Scientist: The target is a glutaredoxin domain-containing protein from Desulfovibrionales: MSKIVKVYALSTCIHCKHCKEYLDERGQVYDCVYVDRLSGDERRDTIDAIKKVNPGLSFPTVLVGETAVIGFDKDALEKALED

The starting design is an antibody Fv: VH: QVQLQQSGPRLVRPSQTLSLTCAISGDSINRFQPDYSWIRQSPSRGLEWLGRTSYFNNVLNDYAVSVKSRITVNPDTSRNQFTLQLNSVTPEDTALYYCARHVIVVTEDDADLKDYWGQGTLVTVSS VL: QSALTQPASVSGSPGQSITISCTGTSSDLGDDDDVNWYQQHPDKAPKVLLYENSKRPSGVSSRFSGSKSGNTASLTISGLQAEDQADYHCSSLTSGLQVVFGGGTKLTVL

Here is the predicted structure of the unmutated complex.
């Protein structure tokens, strides 16, 4: 079935906003987590999870199923979204 | 610490290209995935955002619709600076020009926005 | 004309609270648009007071607070002090990653 797409972002990050615009224009359903809006244990746990696939902790970090796309890399994102 | 120093001409004639440079000291131009903008200010128009360059693995540029056909913003990583070029200027482009750096720093315990501005360059477009 | 509408001027006395409004169309200041507020003293560059509608950068006093409802953002300054006398600008990050500004508000502390 369709892959689950999750975007880890910062609220004011320009590359994150470009990434979301691309996904929206493509009609892709995704879940977006704004890490800068989290606090306490939730933020810490989320950052720890991101670091497992992106040790540099940069944004956006996009999960397409099990595949991580670091930054807004349109070509990599297109490739990962292909069924 | 981080400082933005502007340079460029104070007088430009109509139809010429306005070129301004913003040099960054105290940090690398691309550290923390910053956004760099050009913003101008005039009595008649107030603050007006002109464009930005955002650096990560690739450069993403965004330009204000009002100047999109005439503007280029370029990063120059080797000189730790970025530039504005505005073609075909008219007296309506007379303004105080600012460069700015904005970065969000996020850690497990904190998130913060840091903003840095150049000193401003007053550019007059007149024949 | 500025894409966002602010009052041209506001005044208050030390210790009072004041609110500055910033209003736009649904395309310029809607649910998905992030509002920043800037303080600008005479002959100085602006500096960010609030970002993402209500967040304060480090070093910005908790006397500054922000909100957004409908197509209007608000900056509230409580406990006015003489050094708050400045120009205040709102901006919105809108669709297509555009940034639009308000016309600015001159705050006088009497």
């Amino acid at each position: 079935m369709s892959k689950i797409v999750k975007v880890y972002a910062l609220s004011t990050c320009i590359h994150c906003k470009h990434c979301k615009e691309y996904l929206d224009e493509r009609g892709q359903v995704y879940d977006c987590v704004y890490v800068d809006r989290l606090s306490g244990d939730e933020r810490r746990d989320t950052i720890d999870a991101i670091k497992k696939v992106n040790p540099g902790l940069s944004f956006p970090t996009v999960l397409v199923g099990e595949t991580a796309v670091i930054g807004f890399d349109k070509d990599a994102l297109e490739k990962a979204l292909e069924d | 610490q981080v400082q933005l120093q502007q340079s460029g001409p104070r007088l430009v004639r109509p139809s010429q290209t306005l070129s301004l440079t913003c040099a960054i000291s105290g940090d690398s131009i691309n550290r923390f995935q910053p956004d760099y903008s050009w913003i101008r200010q005039s009595p008649s128009r107030g603050l007006e955002w002109l464009g930005r360059t955002s650096y990560f693995n690739n450069v993403l540029n965004d330009y204000a619709v009002s100047v999109k056909s005439r503007i280029t913003v370029n990063p120059d990583t080797s000189r730790n600076q970025f530039t504005l070029q505005l073609n075909s200027v008219t007296p309506e482009d007379t303004a105080l020009y600012y460069c700015a750096r904005h970065v969000i720093v996020v850690t497990e315990d904190d998130a913060d926005l840091k903003d840095y501005w150049g000193q401003g360059t007053l550019v007059t477009v007149s024949s | 004309q500025s894409a966002l509408t602010q009052p041209a001027s506001v005044s208050g006395s030390p210790g009072q609270s004041i609110t500055i409004s910033c209003t736009g169309t649904s395309s310029d200041l809607g649910d998905d648009d992030d509002v920043n507020w800037y303080q600008q003293h005479p002959d100085k560059a602006p500096k960010v007071l609030l970002y993402e509608n209500s967040k304060r950068p480090s070093g910005v006093s908790s006397r500054f607070s922000g909100s957004k409802s409908g197509n209007t953002a608000s900056l509230t300054i409580s406990g006015l002090q003489a050094e708050d006398q400045a120009d205040y600008h709102c901006s919105s990050l809108t669709s297509g990653l555009q940034v639009v500004f308000g016309g600015g508000t001159k705050l006088t502390v009497l």

How does it sit?

Colleague: All structures and outcomes here come from computation, not experiment. Numbering is sequential along each chain. Binder residues carry HC or LC, for heavy or light chain, and unmarked residues are the target's.

CDR-H2 and CDR-L3 cover the target helix bearing Ile14, His15, Lys17 and His18. CDR-H3 stretches from Leu10 to Arg43 and Arg44. HC Gln33 hydrogen-bonds to the Phe59 backbone, while CDR-L2 forms salt bridges with Asp36 and Arg37.

Scientist: Would the HC F56Y variant bind more weakly than the start, or more strongly?

Colleague: Probably neither; the prediction is roughly equal. Both rings at this CDR-H2 position lie against His15, Ser58, Ile70 and Gly71. Tyrosine adds a hydrogen bond to Ser58, perhaps only repaying the cost of taking its hydroxyl out of water. The start remains the incumbent, the best design so far.

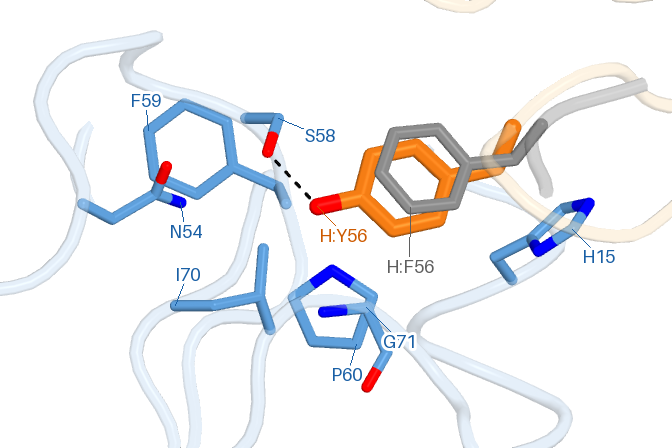
HC F56Y beside target His15, Ser58 and Ile70, with the old side chain gray, the new one orange and target residues blue. Throughout, dashed lines are the polar contacts of just the one model drawn; the text follows the consensus of the predictions, so the two can differ.

Scientist: Is binding gained or reduced with HC R52L and LC L93Y/L97Y?

Colleague: Neither, as modelled. HC Leu52 touches Ile14 as arginine does. In CDR-L3, LC Tyr93 keeps Lys17 but loses Ile14, while LC Tyr97 adds hydrogen bonds to Glu21 and the Lys17 backbone. Gains and losses may cancel.

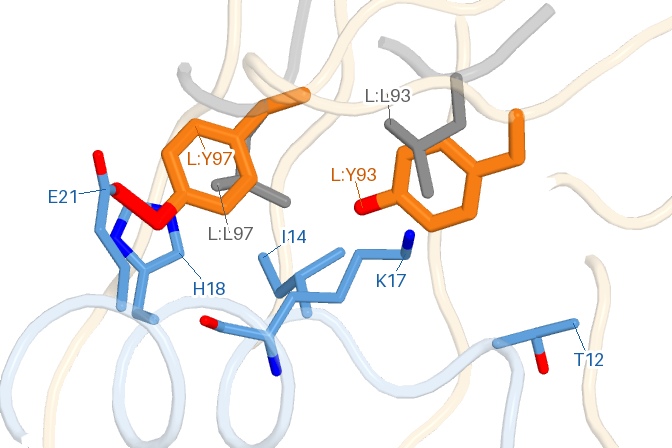
LC L93Y/L97Y near target Ile14, Lys17, His18 and Glu21.

Scientist: Give a verdict on HC A111G: tighter, looser or the same?

Colleague: Predicted tighter, so it becomes the incumbent. In CDR-H3, alanine rests on Asp36, whereas glycine only grazes Arg43. Nearby, the HC Glu108 backbone gains a hydrogen bond to Arg43, although LC Glu52 loses its salt bridge with Arg37. Glycine's flexibility may let the loop settle against the Arg43 helix.

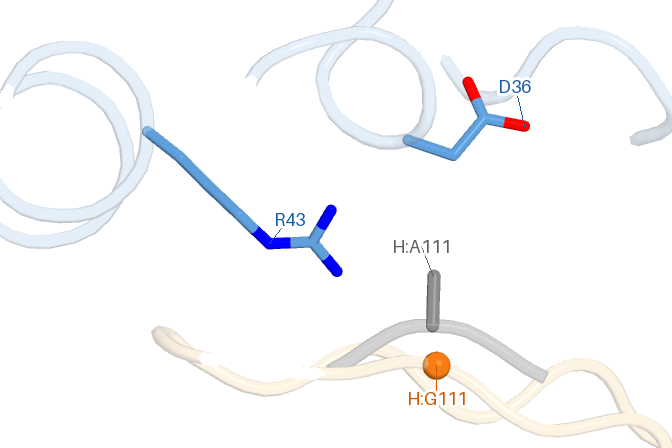
HC A111G with target Asp36 and Arg43.

Scientist: HC F56R/D110A with LC S95T: keep or toss?

Colleague: Toss; predicted binding is far worse. In the incumbent, HC Phe56 lies against His15, the HC Asp110 backbone bonds to Arg43, and LC Ser95 skims Glu21. The variant cannot be placed reliably on the target, so its contacts offer no explanation.

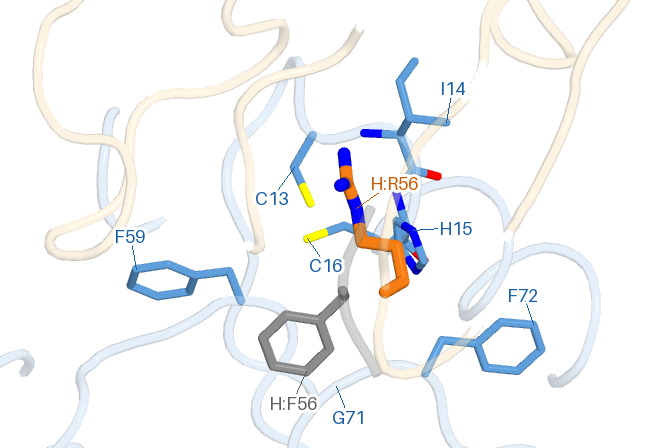
HC F56R, laid onto the earlier design's pose, near target His15, Phe59 and Phe72.

Scientist: How does HC T107Q/D109W with LC K55H fare against the incumbent?

Colleague: It is predicted to fare worse. HC Gln107 loses threonine's backbone bond to Arg43. HC Trp109 makes one, but forfeits aspartate's salt bridge with Arg44. LC His55 gives up lysine's bond to the Asp36 backbone. These polar losses may explain the decline, though no substitution is isolated.

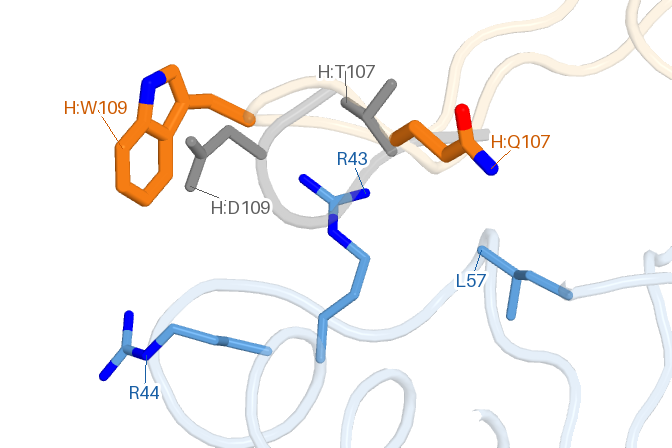
HC T107Q/D109W with target Arg43, Arg44 and Leu57.

Scientist: Rate HC F56S/E108T with LC L97F as a modification.

Colleague: Beneficial, by prediction, and all three join HC A111G in the incumbent. Replacing the ring with little HC Ser56 brings hydrogen bonds to His15 and the Phe59 backbone, and may make room for HC Asn57, which now reaches Ser58 and Gly71. HC Thr108 stays on Arg44, shedding both glutamate's salt bridge with Lys51 and its closeness to negatively charged Asp48. LC Phe97 keeps Lys17 and His18, trading Ile14 for Glu21. The credit belongs to the set.

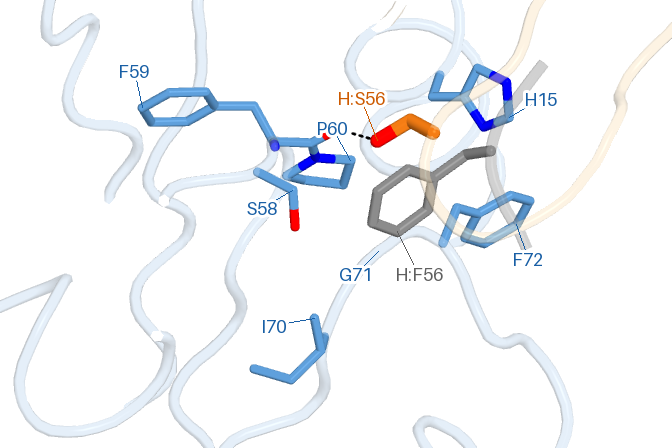
HC F56S among target His15, Ser58, Phe59 and Gly71.

Scientist: Would HC Q33N/G111I/D115S bind more weakly or more strongly?

Colleague: Expect roughly equal binding. The shorter HC Asn33 in CDR-H1 loses the Phe59 bond, while HC Ile111 adds packing against Asp36 and Arg43, possibly compensating. HC position 115 has no lasting contact either way.

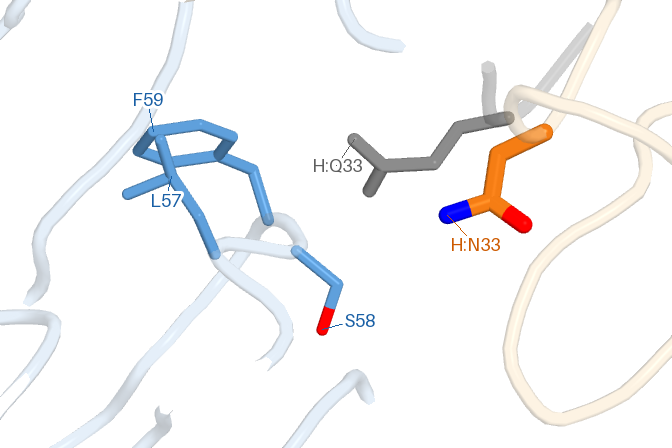
HC Q33N beside target Leu57, Ser58 and Phe59.

Scientist: Is binding gained or reduced with HC V106L/D110N and LC L93F?

Colleague: Neither; computed binding is unchanged. HC Leu106 retains Asp36 but leaves Leu10, and LC Phe93 covers Ile14 and Lys17 as leucine does. HC Asn110 preserves the Arg43 bond, which uses the binder's backbone and so should need no side-chain charge.

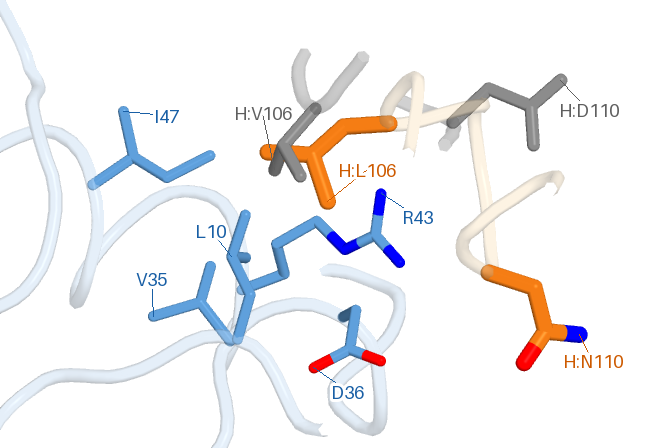
HC V106L/D110N near target Leu10, Asp36 and Arg43.

Scientist: Your verdict on HC Q33N/L60F with LC F97L?

Colleague: Much looser, as predicted. HC Asn33 loses Phe59, LC Leu97 loses Glu21, and HC Phe60 adds Phe72 to leucine's contacts with His15 and His18. HC Ser56 and HC Asn57 lose their bonds to Phe59 and Ser58. Extra bulk may disturb CDR-H2, but those bonds also vanish in the neutral HC Q33N/G111I/D115S variant, so the explanation is incomplete.

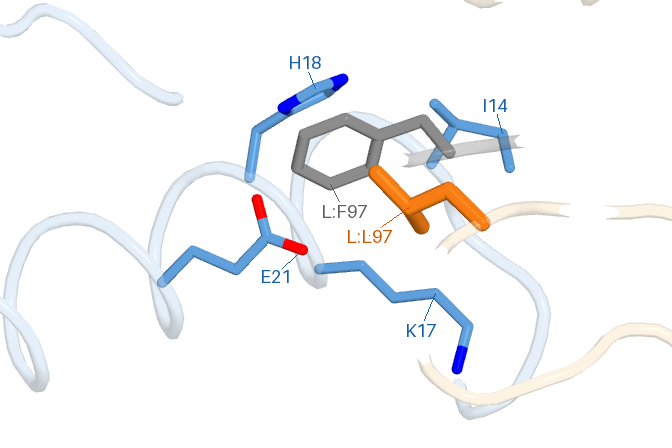
LC F97L with target Lys17, His18 and Glu21.

Scientist: HC Q33N/R52Y/S54Q: keep or toss?

Colleague: Toss; modelled binding worsens sharply. HC Asn33 holds the Phe59 bond this time, and HC Tyr52 still meets Ile14. HC Gln54 leaves Ile14 and bonds to His15 through its side chain, where serine uses its backbone. The pose shifts and HC Ser56 stops packing against His15, suggesting that CDR-H2 accommodates the new shapes poorly.

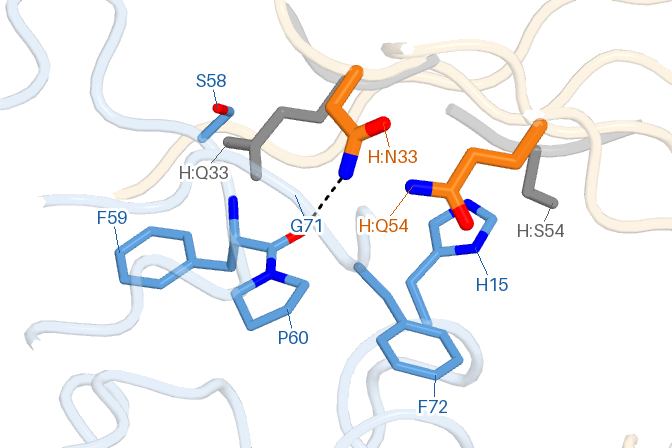
HC Q33N/S54Q near target His15, Ser58 and Phe59, with the old binder laid onto the new pose.

Scientist: Briefly, how does HC S54G/T108N/D110R fare?

Colleague: Far worse, in the prediction. HC Asn108 keeps Arg44 and adds a backbone bond to Arg43, and HC Arg110 retains its own. HC Gly54, however, loses serine's Ile14 packing and His15 bond, and HC Ser56 no longer packs against His15. A slacker CDR-H2 could be responsible, as could placing positive charge near Arg43.

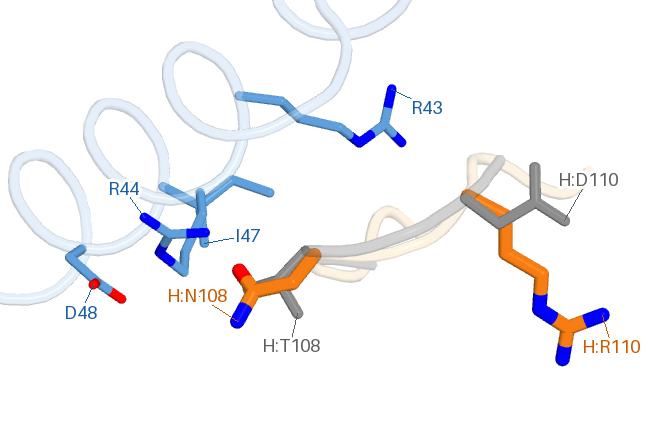
HC T108N/D110R beside target Arg43, Arg44 and Ile47.

Scientist: How do you rate HC Q33N/S56N/L60I?

Colleague: Neutral is the expectation. HC Asn33 loses Phe59, but HC Asn56 preserves serine's His15 packing and Phe59 bond, and HC Ile60 covers both histidines as leucine does. Similar chemistry seems to suffice at these two CDR-H2 positions.

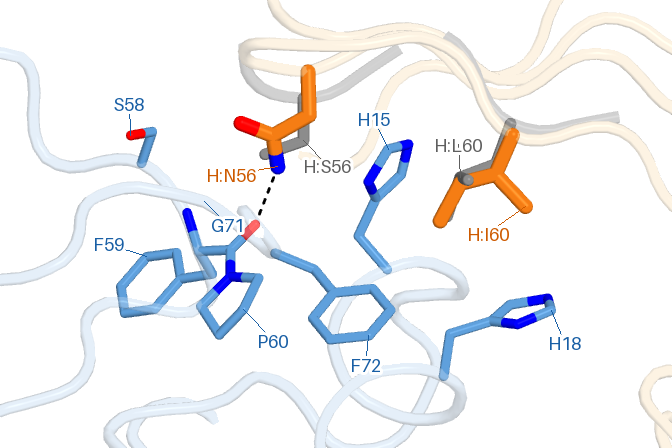
HC S56N/L60I with target His15, His18 and Phe59.

Scientist: Would LC F97Q weaken binding or strengthen it?

Colleague: Probably neither; they are modelled as about equal. Glutamine still lies along Lys17 and His18, exchanging Glu21 for Ile14. An aromatic ring appears unnecessary on this largely polar stretch of helix.

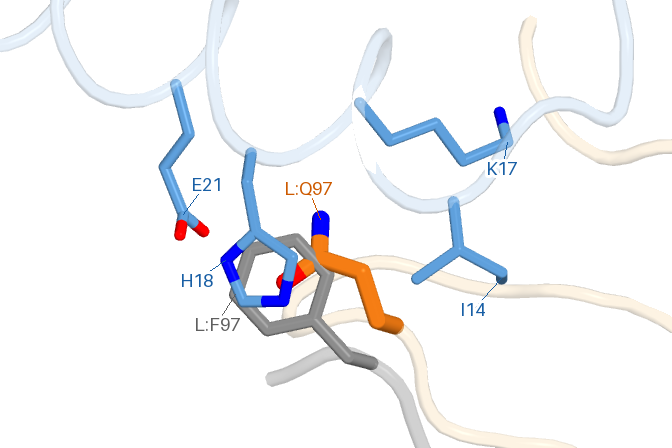
LC F97Q beside target Ile14, Lys17, His18 and Glu21.

Scientist: Is binding gained or reduced with HC I104N?

Colleague: Neither, by prediction. In CDR-H3, isoleucine's packing against Leu10 and Thr12 gives way to hydrogen bonds with Thr12 and Asp36. This mixed patch seems to accept either chemistry.

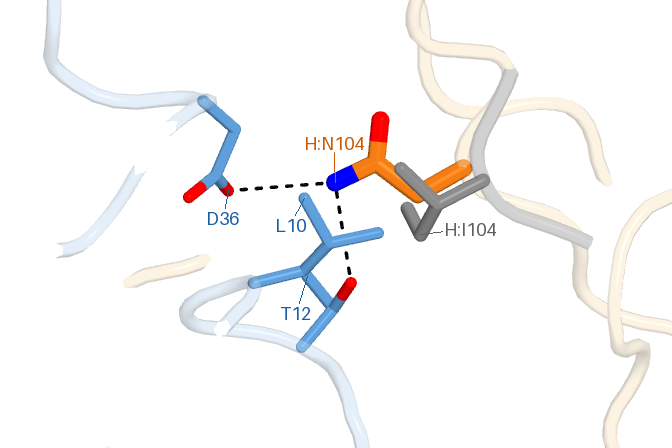
HC I104N with target Leu10, Thr12 and Asp36.

Scientist: And HC R52F: tighter, looser or the same?

Colleague: Predicted far looser. Both side chains touch Ile14, so that contact doesn't explain it. Further along CDR-H2, the bonds to Phe59 and Ser58 disappear. A rigid ring may fit badly here, which would agree with tyrosine appearing in a much worse variant and leucine in a neutral one.

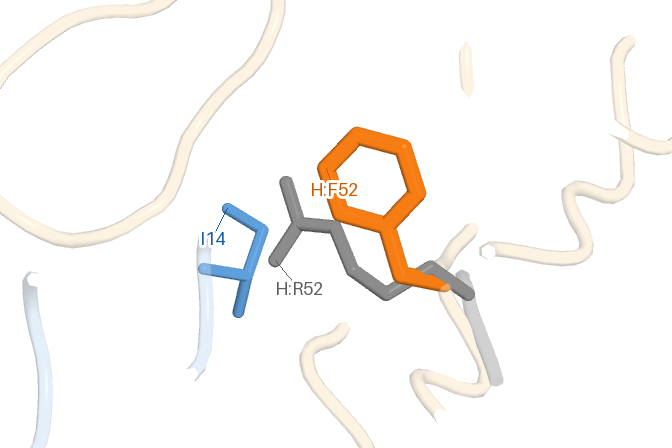
HC R52F next to target Ile14.

Scientist: HC Y55A/I104V/D109E: keep or toss?

Colleague: Toss; computed binding falls steeply. HC Val104 keeps Leu10 but loses Thr12, and HC position 109 merely brushes Arg43 either way. HC Tyr55 only grazes His15, and alanine makes no stable contact, yet HC Ser54 loses its His15 bond and HC Ser56 its His15 packing. The tyrosine may brace the loop, though its effect isn't isolated.

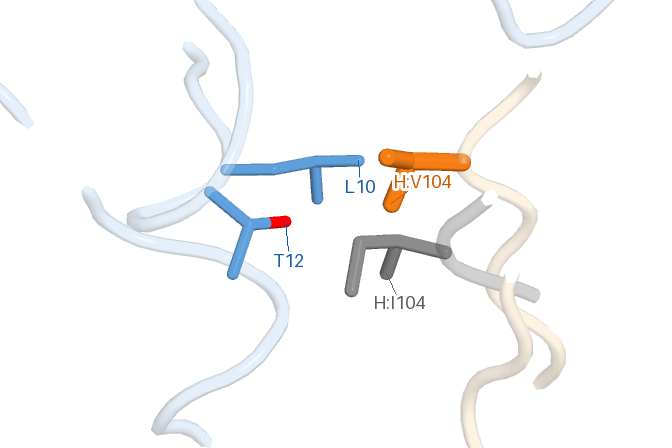
HC I104V with target Leu10 and Thr12.

Scientist: Which design is best overall?

Colleague: The one carrying HC F56S/E108T/A111G and LC L97F. It is predicted to bind far better than the start, with moderate confidence in its interface: VH: QVQLQQSGPRLVRPSQTLSLTCAISGDSINRFQPDYSWIRQSPSRGLEWLGRTSYSNNVLNDYAVSVKSRITVNPDTSRNQFTLQLNSVTPEDTALYYCARHVIVVTTDDGDLKDYWGQGTLVTVSS VL: QSALTQPASVSGSPGQSITISCTGTSSDLGDDDDVNWYQQHPDKAPKVLLYENSKRPSGVSSRFSGSKSGNTASLTISGLQAEDQADYHCSSLTSGFQVVFGGGTKLTVL

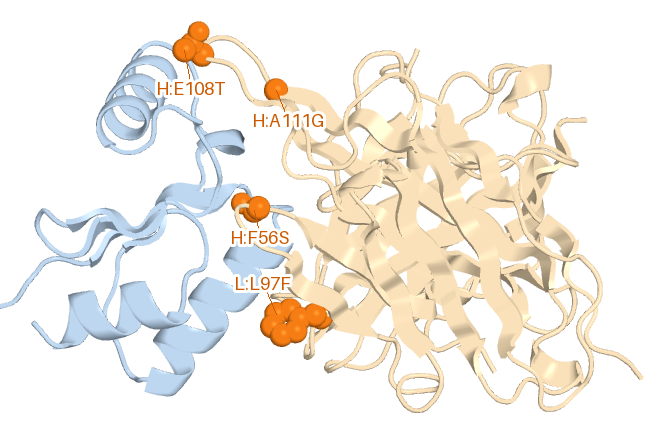
The whole final complex, target pale blue and binder pale orange, with side chains that differ from the start as orange spheres.

Scientist: What does this target want from a binder?

Colleague: The predictions favor CDR-H2 fitting closely around Ile14, His15 and His18. That means serine at HC 54, a small polar residue at HC 56 bonding to the Phe59 backbone, HC Asn57 beside it, and leucine or isoleucine at HC 60.

They also favor CDR-H3 offering its backbone to Arg43 at HC 107 and 110. Glycine at HC 111 does better than alanine, though isoleucine is tolerated in combination. LC 93 and 97 supply packing along Lys17, and several side chains serve at each, while HC 104 takes isoleucine or asparagine. The best design also pairs LC Asp34 with Lys17, LC Glu52 with Arg37, and LC Lys55 with Asp36.

The clearest thing to avoid is an aromatic ring at HC 52. With less certainty, since these substitutions come in groups, the predictions disfavor replacing HC Ser54 or HC Tyr55, placing arginine at HC 56 or 110, and putting phenylalanine at HC 60.